Nanobody variants against a RelE/ParE family toxin

The target is a type II toxin-antitoxin system RelE/ParE family toxin from Opitutae.

Target sequence: MQIRHLKEAVADARREYLFWQKQRAGLEKEFAEEFEAAIRAISLSPDGYVRVSKKRELRRFYEKRFHTQIIYEHLPEENLLQIVRVYNARMNPFRFVPEE

Starting nanobody, numbered sequentially rather than by an antibody scheme: DVQLVESGGGLVQPGGSLRLSCAASGFTFSDYAMGWFRQAPGKEREFIGAINWSGDFTYYAVSEKGRFTISRDNSKNTLYLQMNSLRPEDTAVYYCAATRYYSGSLGHEDGADYWGQGTLVTVSS

The two are predicted to dock like this:
């Protein structure tokens, strides 16, 4: 399966990386490890997590340690996993809100 | 003085294999995610793939279709690109890149902190 990180997702994840780095040196690496492990988990079961939009095939993975929410899209015809947004429960408001 | 130096480029026949190396110095190599790009004459620089700082997670551009393998040896401060089943369209200058952020940052050119100067690969009969 191919994985693509959208520019917005890269910027989101970078913001989270820098936030954790400011909290304690070394946390940014732990965050990155958990984030990459989450991407690996999604790639093994791309349709196994909750859908968050009816307009697109958007799903959400929740990483418990850092409270990271990963919004992704599985495009099976392209054998593609697309990371769309990355945000944290501490961040309010999050502008990308799935419609119900 | 950060340096990334690619090597191993050259002339190879179609169907052949080639292994590129990227030697790193001037920074703590094991703290950085690494990736490979290429640029064919007259074309935009193209992402090939990236590897995280421990080497246990890799990902590739959609277009690569499994012919290329990225690896790293942190004890030698070296990044590798193994290229198999080479075709004339693989002719390009190959660049390594580094970022202090996570490996997904290298999916875009502006995500890299450091760049190598490139090594030329020519695939021709």
């Amino acid at each position: 399966m191919q994985i693509r990180h959208l520019k917005e997702a890269v910027a989101d994840a970078r913001r989270e990386y820098l936030f954790w780095q400011k909290q304690r040196a070394g946390l940014e690496k732990e965050f990155a490890e958990e984030f990459e492990a989450a991407i690996r988990a999604i790639s093994l079961s791309p349709d196994g997590y909750v859908r968050v939009s009816k307009k697109r095939e958007l799903r959400r993975f929740y990483e418990k340690r850092f409270h990271t929410q990963i919004i992704y899209e599985h495009l099976p015809e392209e054998n593609l996993l697309q990371i769309v947004r990355v945000y944290n429960a501490r961040m309010n408001p999050f502008r990308f809100v799935p419609e119900e | 003085d950060v340096q990334l130096v690619e090597s191993g480029g050259g002339l190879v026949q179609p169907g052949g294999s080639l292994r590129l190396s990227c030697a790193a110095s001037g920074f703590t190599f094991s703290d950085y995610a690494m990736g490979w790009f290429r640029q064919a004459p007259g074309k935009e620089r193209e992402f090939i793939g990236a590897i995280n700082w421990s080497g246990d997670f890799t990902y590739y551009a959609v277009s690569e279709k499994g012919r290329f393998t990225i690896s790293r040896d942190n004890s030698k401060n070296t990044l590798y690109l193994q290229m198999n089943s080479l075709r004339p369209e693989d002719t390009a200058v190959y660049y390594c890149a580094a970022t202090r952020y996570y490996s997904g940052s290298l999916g875009h050119e502006d995500g890299a902190d450091y760049w190598g100067q490139g090594t030329l690969v020519t695939v021709s009969s």

All structures and binding effects here are computed estimates that await experimental confirmation.

1. Is predicted complex formation favoured or disfavoured by p.Gly107Leu/p.Asp110Phe? Result: Strongly disfavoured. In the binder's CDR3 loop, Gly107 has no steady target contact, while Asp110 forms a salt bridge with target Lys7. With both replaced by hydrophobic residues, no reliable binding arrangement emerges, and neither mutation can be blamed alone. The starting design remains the running best.

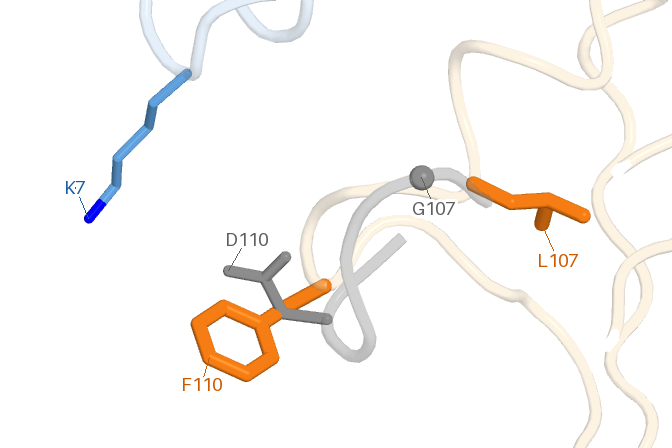
The p.Gly107Leu/p.Asp110Phe mutations with target Lys7, showing old side chains in gray, new ones in orange and target residues in blue. Only one of the repeated predictions is pictured each time, with dashes for its possible hydrogen bonds; the discussion ignores those that don't recur across predictions.

2. Can p.Asn52Ser/p.Tyr101Arg/p.Tyr102Lys be regarded as beneficial for engaging the target? Result: No, it is predicted to be detrimental. Binder Asn52 hydrogen-bonds to target Glu36, Tyr101 lies against target Arg14, Tyr17 and Leu18, and Tyr102 against target His5, Ala13 and Phe35. The candidate cannot be placed with confidence, perhaps because flexible, charged side chains substitute poorly for the rings.

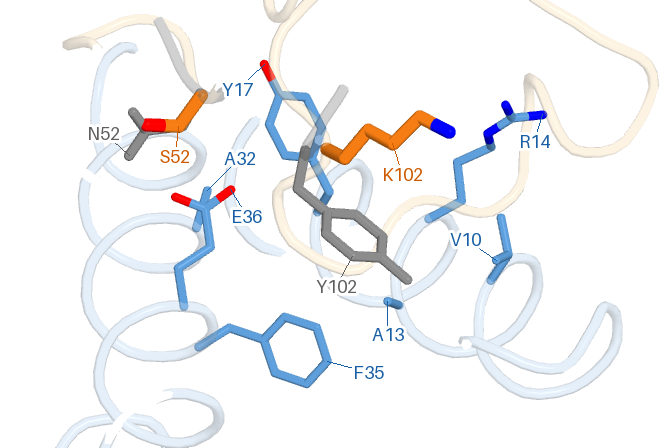
The p.Asn52Ser/p.Tyr102Lys mutations overlaid on the earlier pose, with target Ala13, Phe35 and Glu36.

3. Compared with the running best, does p.Asp31Tyr/p.Tyr102Phe/p.His108Gln improve binding? Result: No, predicted binding declines. The binder gives up the Asp31 charge that pairs with target Lys29, the Tyr102 hydroxyl that can bond to target His5, and the His108 ring that meets target Lys7 and the His5 backbone. Its position becomes uncertain, and any of these losses could contribute.

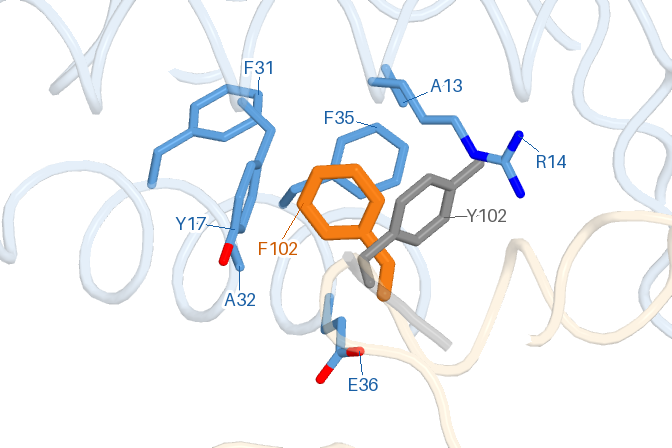
The p.Tyr102Phe mutation among target Ala13, Tyr17, Phe31 and Phe35.

4. Is the p.Asp56Ser candidate a stronger binder than the running best, or a weaker one? Result: A stronger one, by prediction. In CDR2, Asp56 only grazes target Arg40, whereas Ser56 makes a backbone hydrogen bond to it. Binder Ser105 also gains a hydrogen bond to target Arg14. A small, neutral side chain may let the loop settle better against the helix. This candidate becomes the running best.

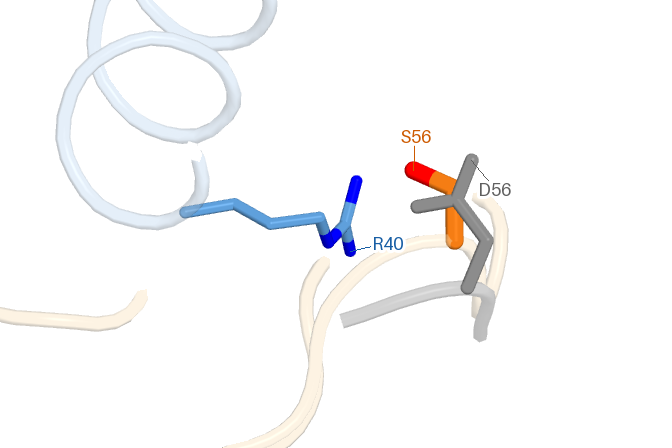
The p.Asp56Ser mutation beside target Arg40.

5. How would p.Ser103Arg change the binder's engagement with the target? Result: It greatly weakens modelled engagement. Binder Ser103 hydrogen-bonds to target Glu36 through both backbone and side chain, while the arginine version has no dependable placement. A positive charge near glutamate may look attractive, but this site probably lacks room for such a long side chain.

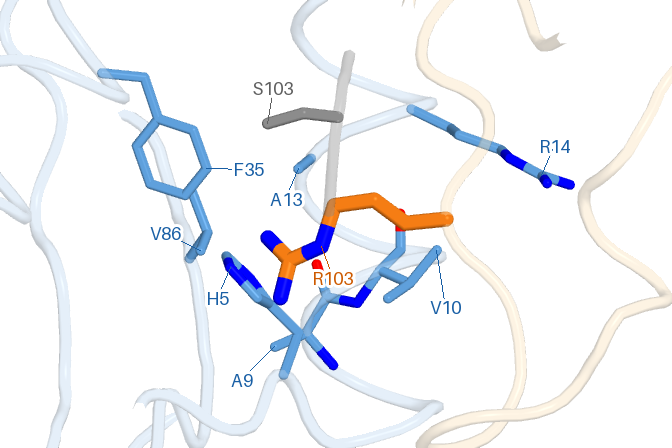
The p.Ser103Arg mutation overlaid on the earlier pose, with target His5, Val10, Ala13 and Phe35.

6. Should you prioritize p.Trp53Ser/p.Tyr102Val when choosing binders to make? Result: No, deprioritize it; predicted binding falls sharply. Binder Trp53 rests against target Lys29 and Glu33, and Tyr102 both packs against and hydrogen-bonds to target His5. No convincing complex forms with the smaller replacements. Lost packing is a plausible cause, though the two effects cannot be separated.

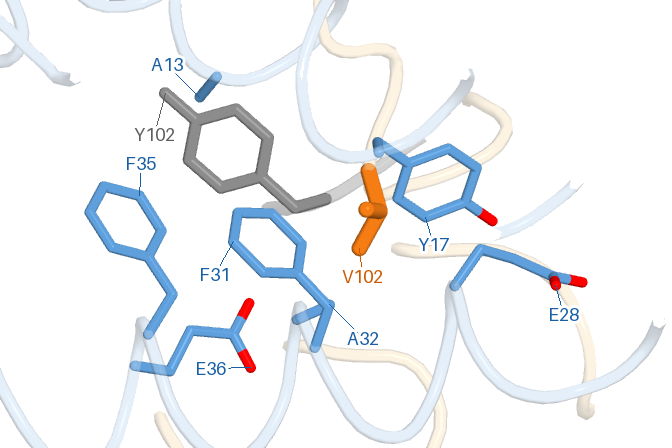
The p.Tyr102Val mutation superimposed on the earlier pose, with target Ala13, Tyr17 and Phe35.

7. Does p.Tyr101Thr/p.Tyr102Lys favour or disfavour complex formation? Result: Formation is predicted to be heavily disfavoured. The neighbouring binder tyrosines cover helical target residues including Ala13, Tyr17, Leu18 and Phe35. A short threonine and a charged lysine probably suit that largely hydrophobic surface poorly, and the candidate's own contacts remain unresolved.

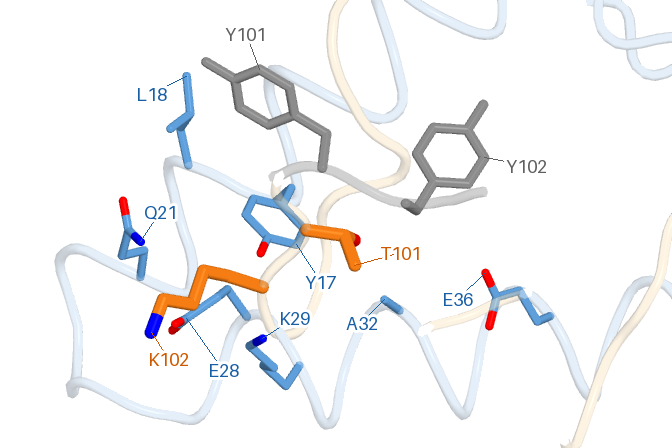
The p.Tyr101Thr/p.Tyr102Lys mutations overlaid on the earlier pose, with target Tyr17, Leu18, Glu28 and Ala32.

8. Is p.Asn52His/p.Tyr102Val/p.Ser103Val beneficial for engagement? Result: No, it is computed to be highly detrimental. Binder Asn52 and Ser103 both hydrogen-bond to target Glu36, and binder Tyr102 sits against the adjacent target Phe35. Valine offers neither a hydroxyl nor a ring, and histidine differs from asparagine in shape. Disturbing this whole cluster may explain why no clear binding mode appears.

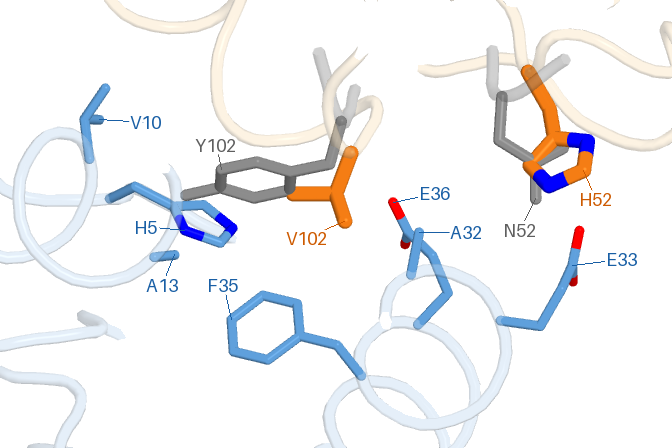
The p.Asn52His/p.Tyr102Val mutations with target His5, Ala13, Phe35 and Glu36.

9. Does the p.Tyr59Trp/p.Ser103Phe/p.Gly104Ala version improve on the running best? Result: No, expected binding declines steeply. Binder Tyr59 leans on target Ile3 and His5, Ser103 bonds to target Glu36, and Gly104 brushes target His5 and Val10. Every replacement is larger, so crowding is a reasonable guess, but the modelled complex is too uncertain to confirm it.

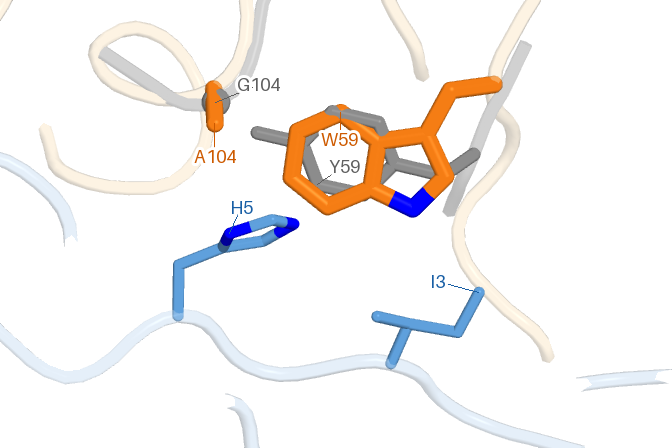
The p.Tyr59Trp/p.Gly104Ala mutations with target Ile3 and His5.

10. Which better describes p.Phe57Trp/p.His108Glu/p.Gly111Glu, a stronger binder or a weaker one? Result: A much weaker one, as modelled. Binder Phe57 covers target Glu36, Ile39 and Arg40, His108 engages target His5 and Lys7, and Gly111 lightly touches target Arg14. The candidate finds no trustworthy orientation. Placing acids near the target's basic residues is evidently not enough in this combination.

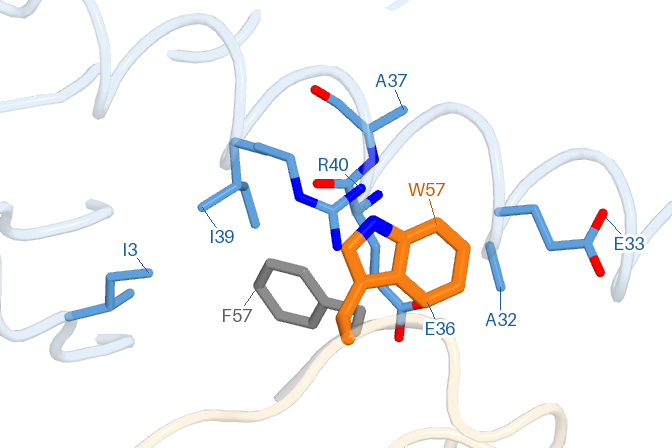
The p.Phe57Trp mutation superimposed on the earlier pose, with target Glu36, Ile39 and Arg40.

11. What would p.Arg100Val do to engagement? Result: It weakens predicted engagement. Valine keeps the backbone hydrogen bond that arginine makes to target Tyr17, and binder Gly111 even gains a backbone hydrogen bond to target Arg14. The contacts do not explain this decline.

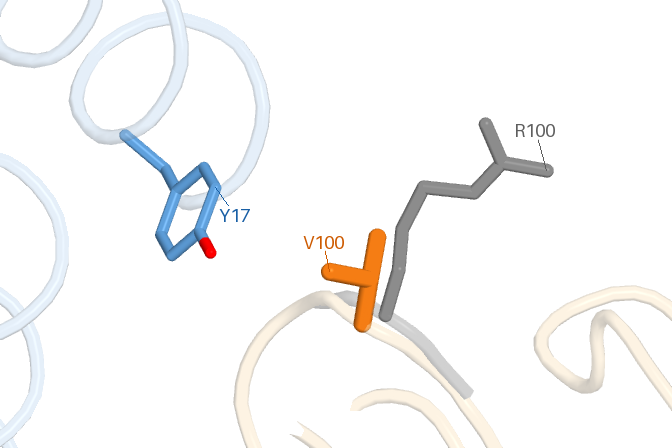
The p.Arg100Val mutation beside target Tyr17.

12. Does p.Tyr101Gly deserve priority? Result: No; computed binding falls. Tyrosine spreads over target Arg14, Tyr17 and Leu18, whereas glycine scarcely reaches Tyr17. The hydrogen bonds from binder Arg100 to target Tyr17 and from binder Ser105 to target Arg14 also vanish, suggesting that the ring both supplies packing and steadies the surrounding loop.

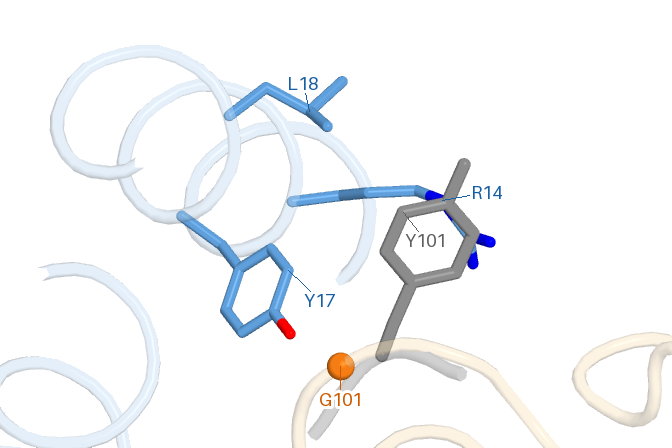
The p.Tyr101Gly mutation with target Arg14, Tyr17 and Leu18.

13. Is complex formation favoured or disfavoured by p.Trp53Arg/p.Arg100Tyr/p.Gly107Gln? Result: Favoured, according to the prediction. Binder Arg53 stays against target Lys29, drops the Glu33 contact and hydrogen-bonds to target Tyr17. Binder Tyr100 keeps the backbone bond to Tyr17, packs against it and target Glu28, and hydrogen-bonds to Glu28. Where glycine had no steady contact, binder Gln107 bonds to the backbone of target Ile3 and His5 and rests against Arg4 and His5, a natural role for an amide beside a strand. Elsewhere, binder Tyr101 gains a hydrogen bond to target Arg14 as Ser105 loses its own, Tyr102 meets target Glu36, and Tyr59 leaves target Ile3. No single mutation can take the credit, and all three join Ser56 in the running best.

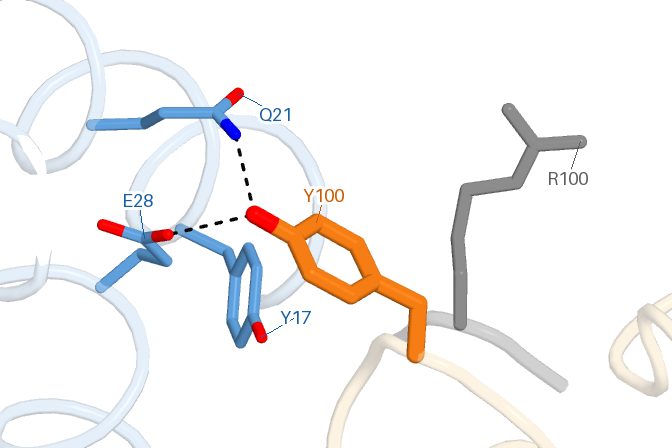
The p.Arg100Tyr mutation with target Tyr17, Gln21 and Glu28.

14. Can p.Tyr101Phe/p.Asp110Phe be regarded as beneficial? Result: Yes, it is predicted to be beneficial. Binder Phe101 loses the hydrogen bond to target Arg14 but still covers Arg14, Tyr17 and Leu18. Binder Asp110 has no steady contact in the running best, whereas Phe110 lies against target Lys7 and Val10, plausibly adding hydrophobic packing. Binder Tyr59 regains target Ile3 and hydrogen-bonds to His5, and the backbone of binder Tyr60 bonds to target Gln2. Both mutations are carried forward. Phe110 also appears in candidate 1, so the accompanying residues seem to matter.

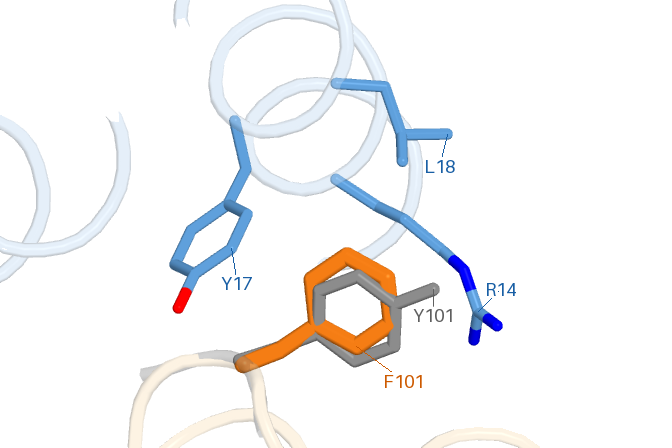
The p.Tyr101Phe mutation with target Arg14, Tyr17 and Leu18.

15. Against the running best, does p.Gln107His improve binding? Result: No, modelled binding declines sharply. Glutamine hydrogen-bonds to the target backbone at both Ile3 and His5. Histidine keeps only the Ile3 bond, although it packs against target Arg4 and His5. A flexible amide that donates and accepts hydrogen bonds probably matches this strand better than a rigid ring.

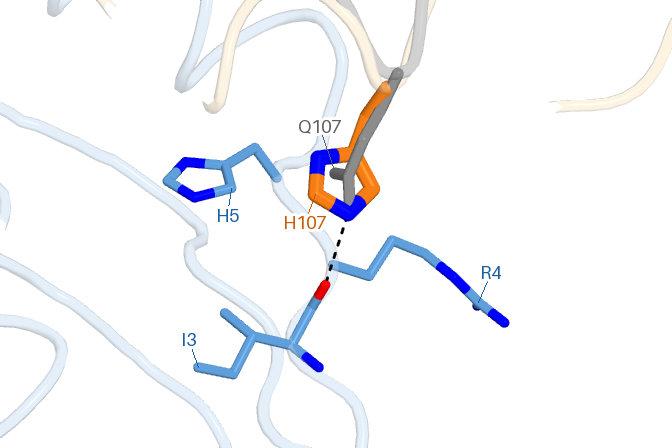
The p.Gln107His mutation with target Ile3, Arg4 and His5.

16. Is p.Asp31Glu/p.Tyr100Met/p.Gly111Tyr a stronger or weaker binder than the running best? Result: A far weaker one, by prediction. It lengthens the acid paired with target Lys29, removes the tyrosine that engages target Tyr17 and Glu28, and adds bulk where glycine just reaches target Arg14. No reliable complex emerges, so the contribution of each change stays unknown.

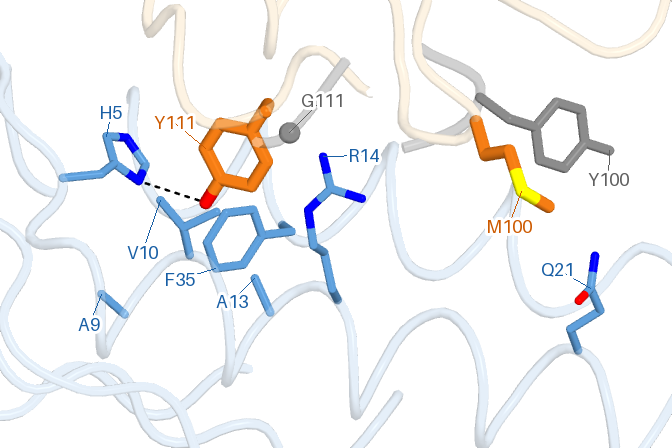
The p.Tyr100Met/p.Gly111Tyr mutations with target Val10, Ala13, Arg14 and Gln21.

The overall best is candidate 14, which carries p.Trp53Arg/p.Asp56Ser/p.Arg100Tyr/p.Tyr101Phe/p.Gly107Gln/p.Asp110Phe. Its interface is modelled with confidence, and it is predicted to bind far better than the starting design.

Its sequence: DVQLVESGGGLVQPGGSLRLSCAASGFTFSDYAMGWFRQAPGKEREFIGAINRSGSFTYYAVSEKGRFTISRDNSKNTLYLQMNSLRPEDTAVYYCAATYFYSGSLQHEFGADYWGQGTLVTVSS

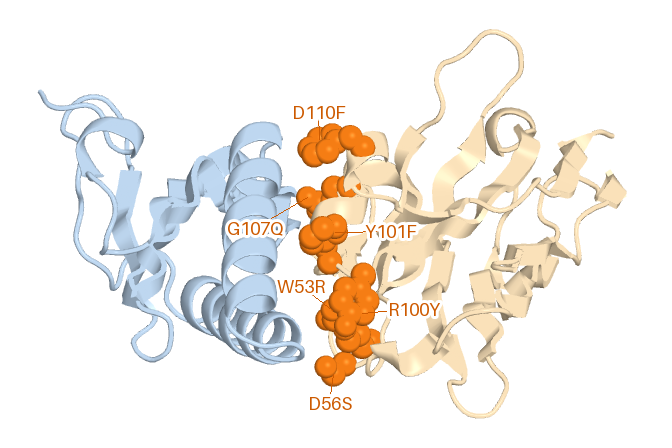
The whole final complex, with the target in pale blue, the binder in pale orange and side chains that differ from the start as orange spheres.

The predictions favour a binder whose CDR3 spans the target's helices and its N-terminal strand. Against the helices, they favour aromatic residues: binder Tyr100 at target Tyr17 and Glu28, Phe101 or Tyr101 over target Arg14, Tyr17 and Leu18, Tyr102 at target Ala13 and Phe35, and, in the final combination, Phe110 at target Lys7 and Val10. Along the strand, they favour hydrogen-bonding side chains, especially binder Gln107, accompanied by His108 and Tyr59.

Around this core, the preferred binder offers compact polar Asn52 and Ser103 to target Glu36, Ser56 and Phe57 to target Arg40, Arg53 to target Tyr17, and Asp31 to target Lys29. Many of these positions change only in combination, so their individual worth is less certain. The predictions argue against binders with bulk at 103, histidine at 107, valine at 100 or no ring at 101, and every candidate that replaces Tyr102 fares worse.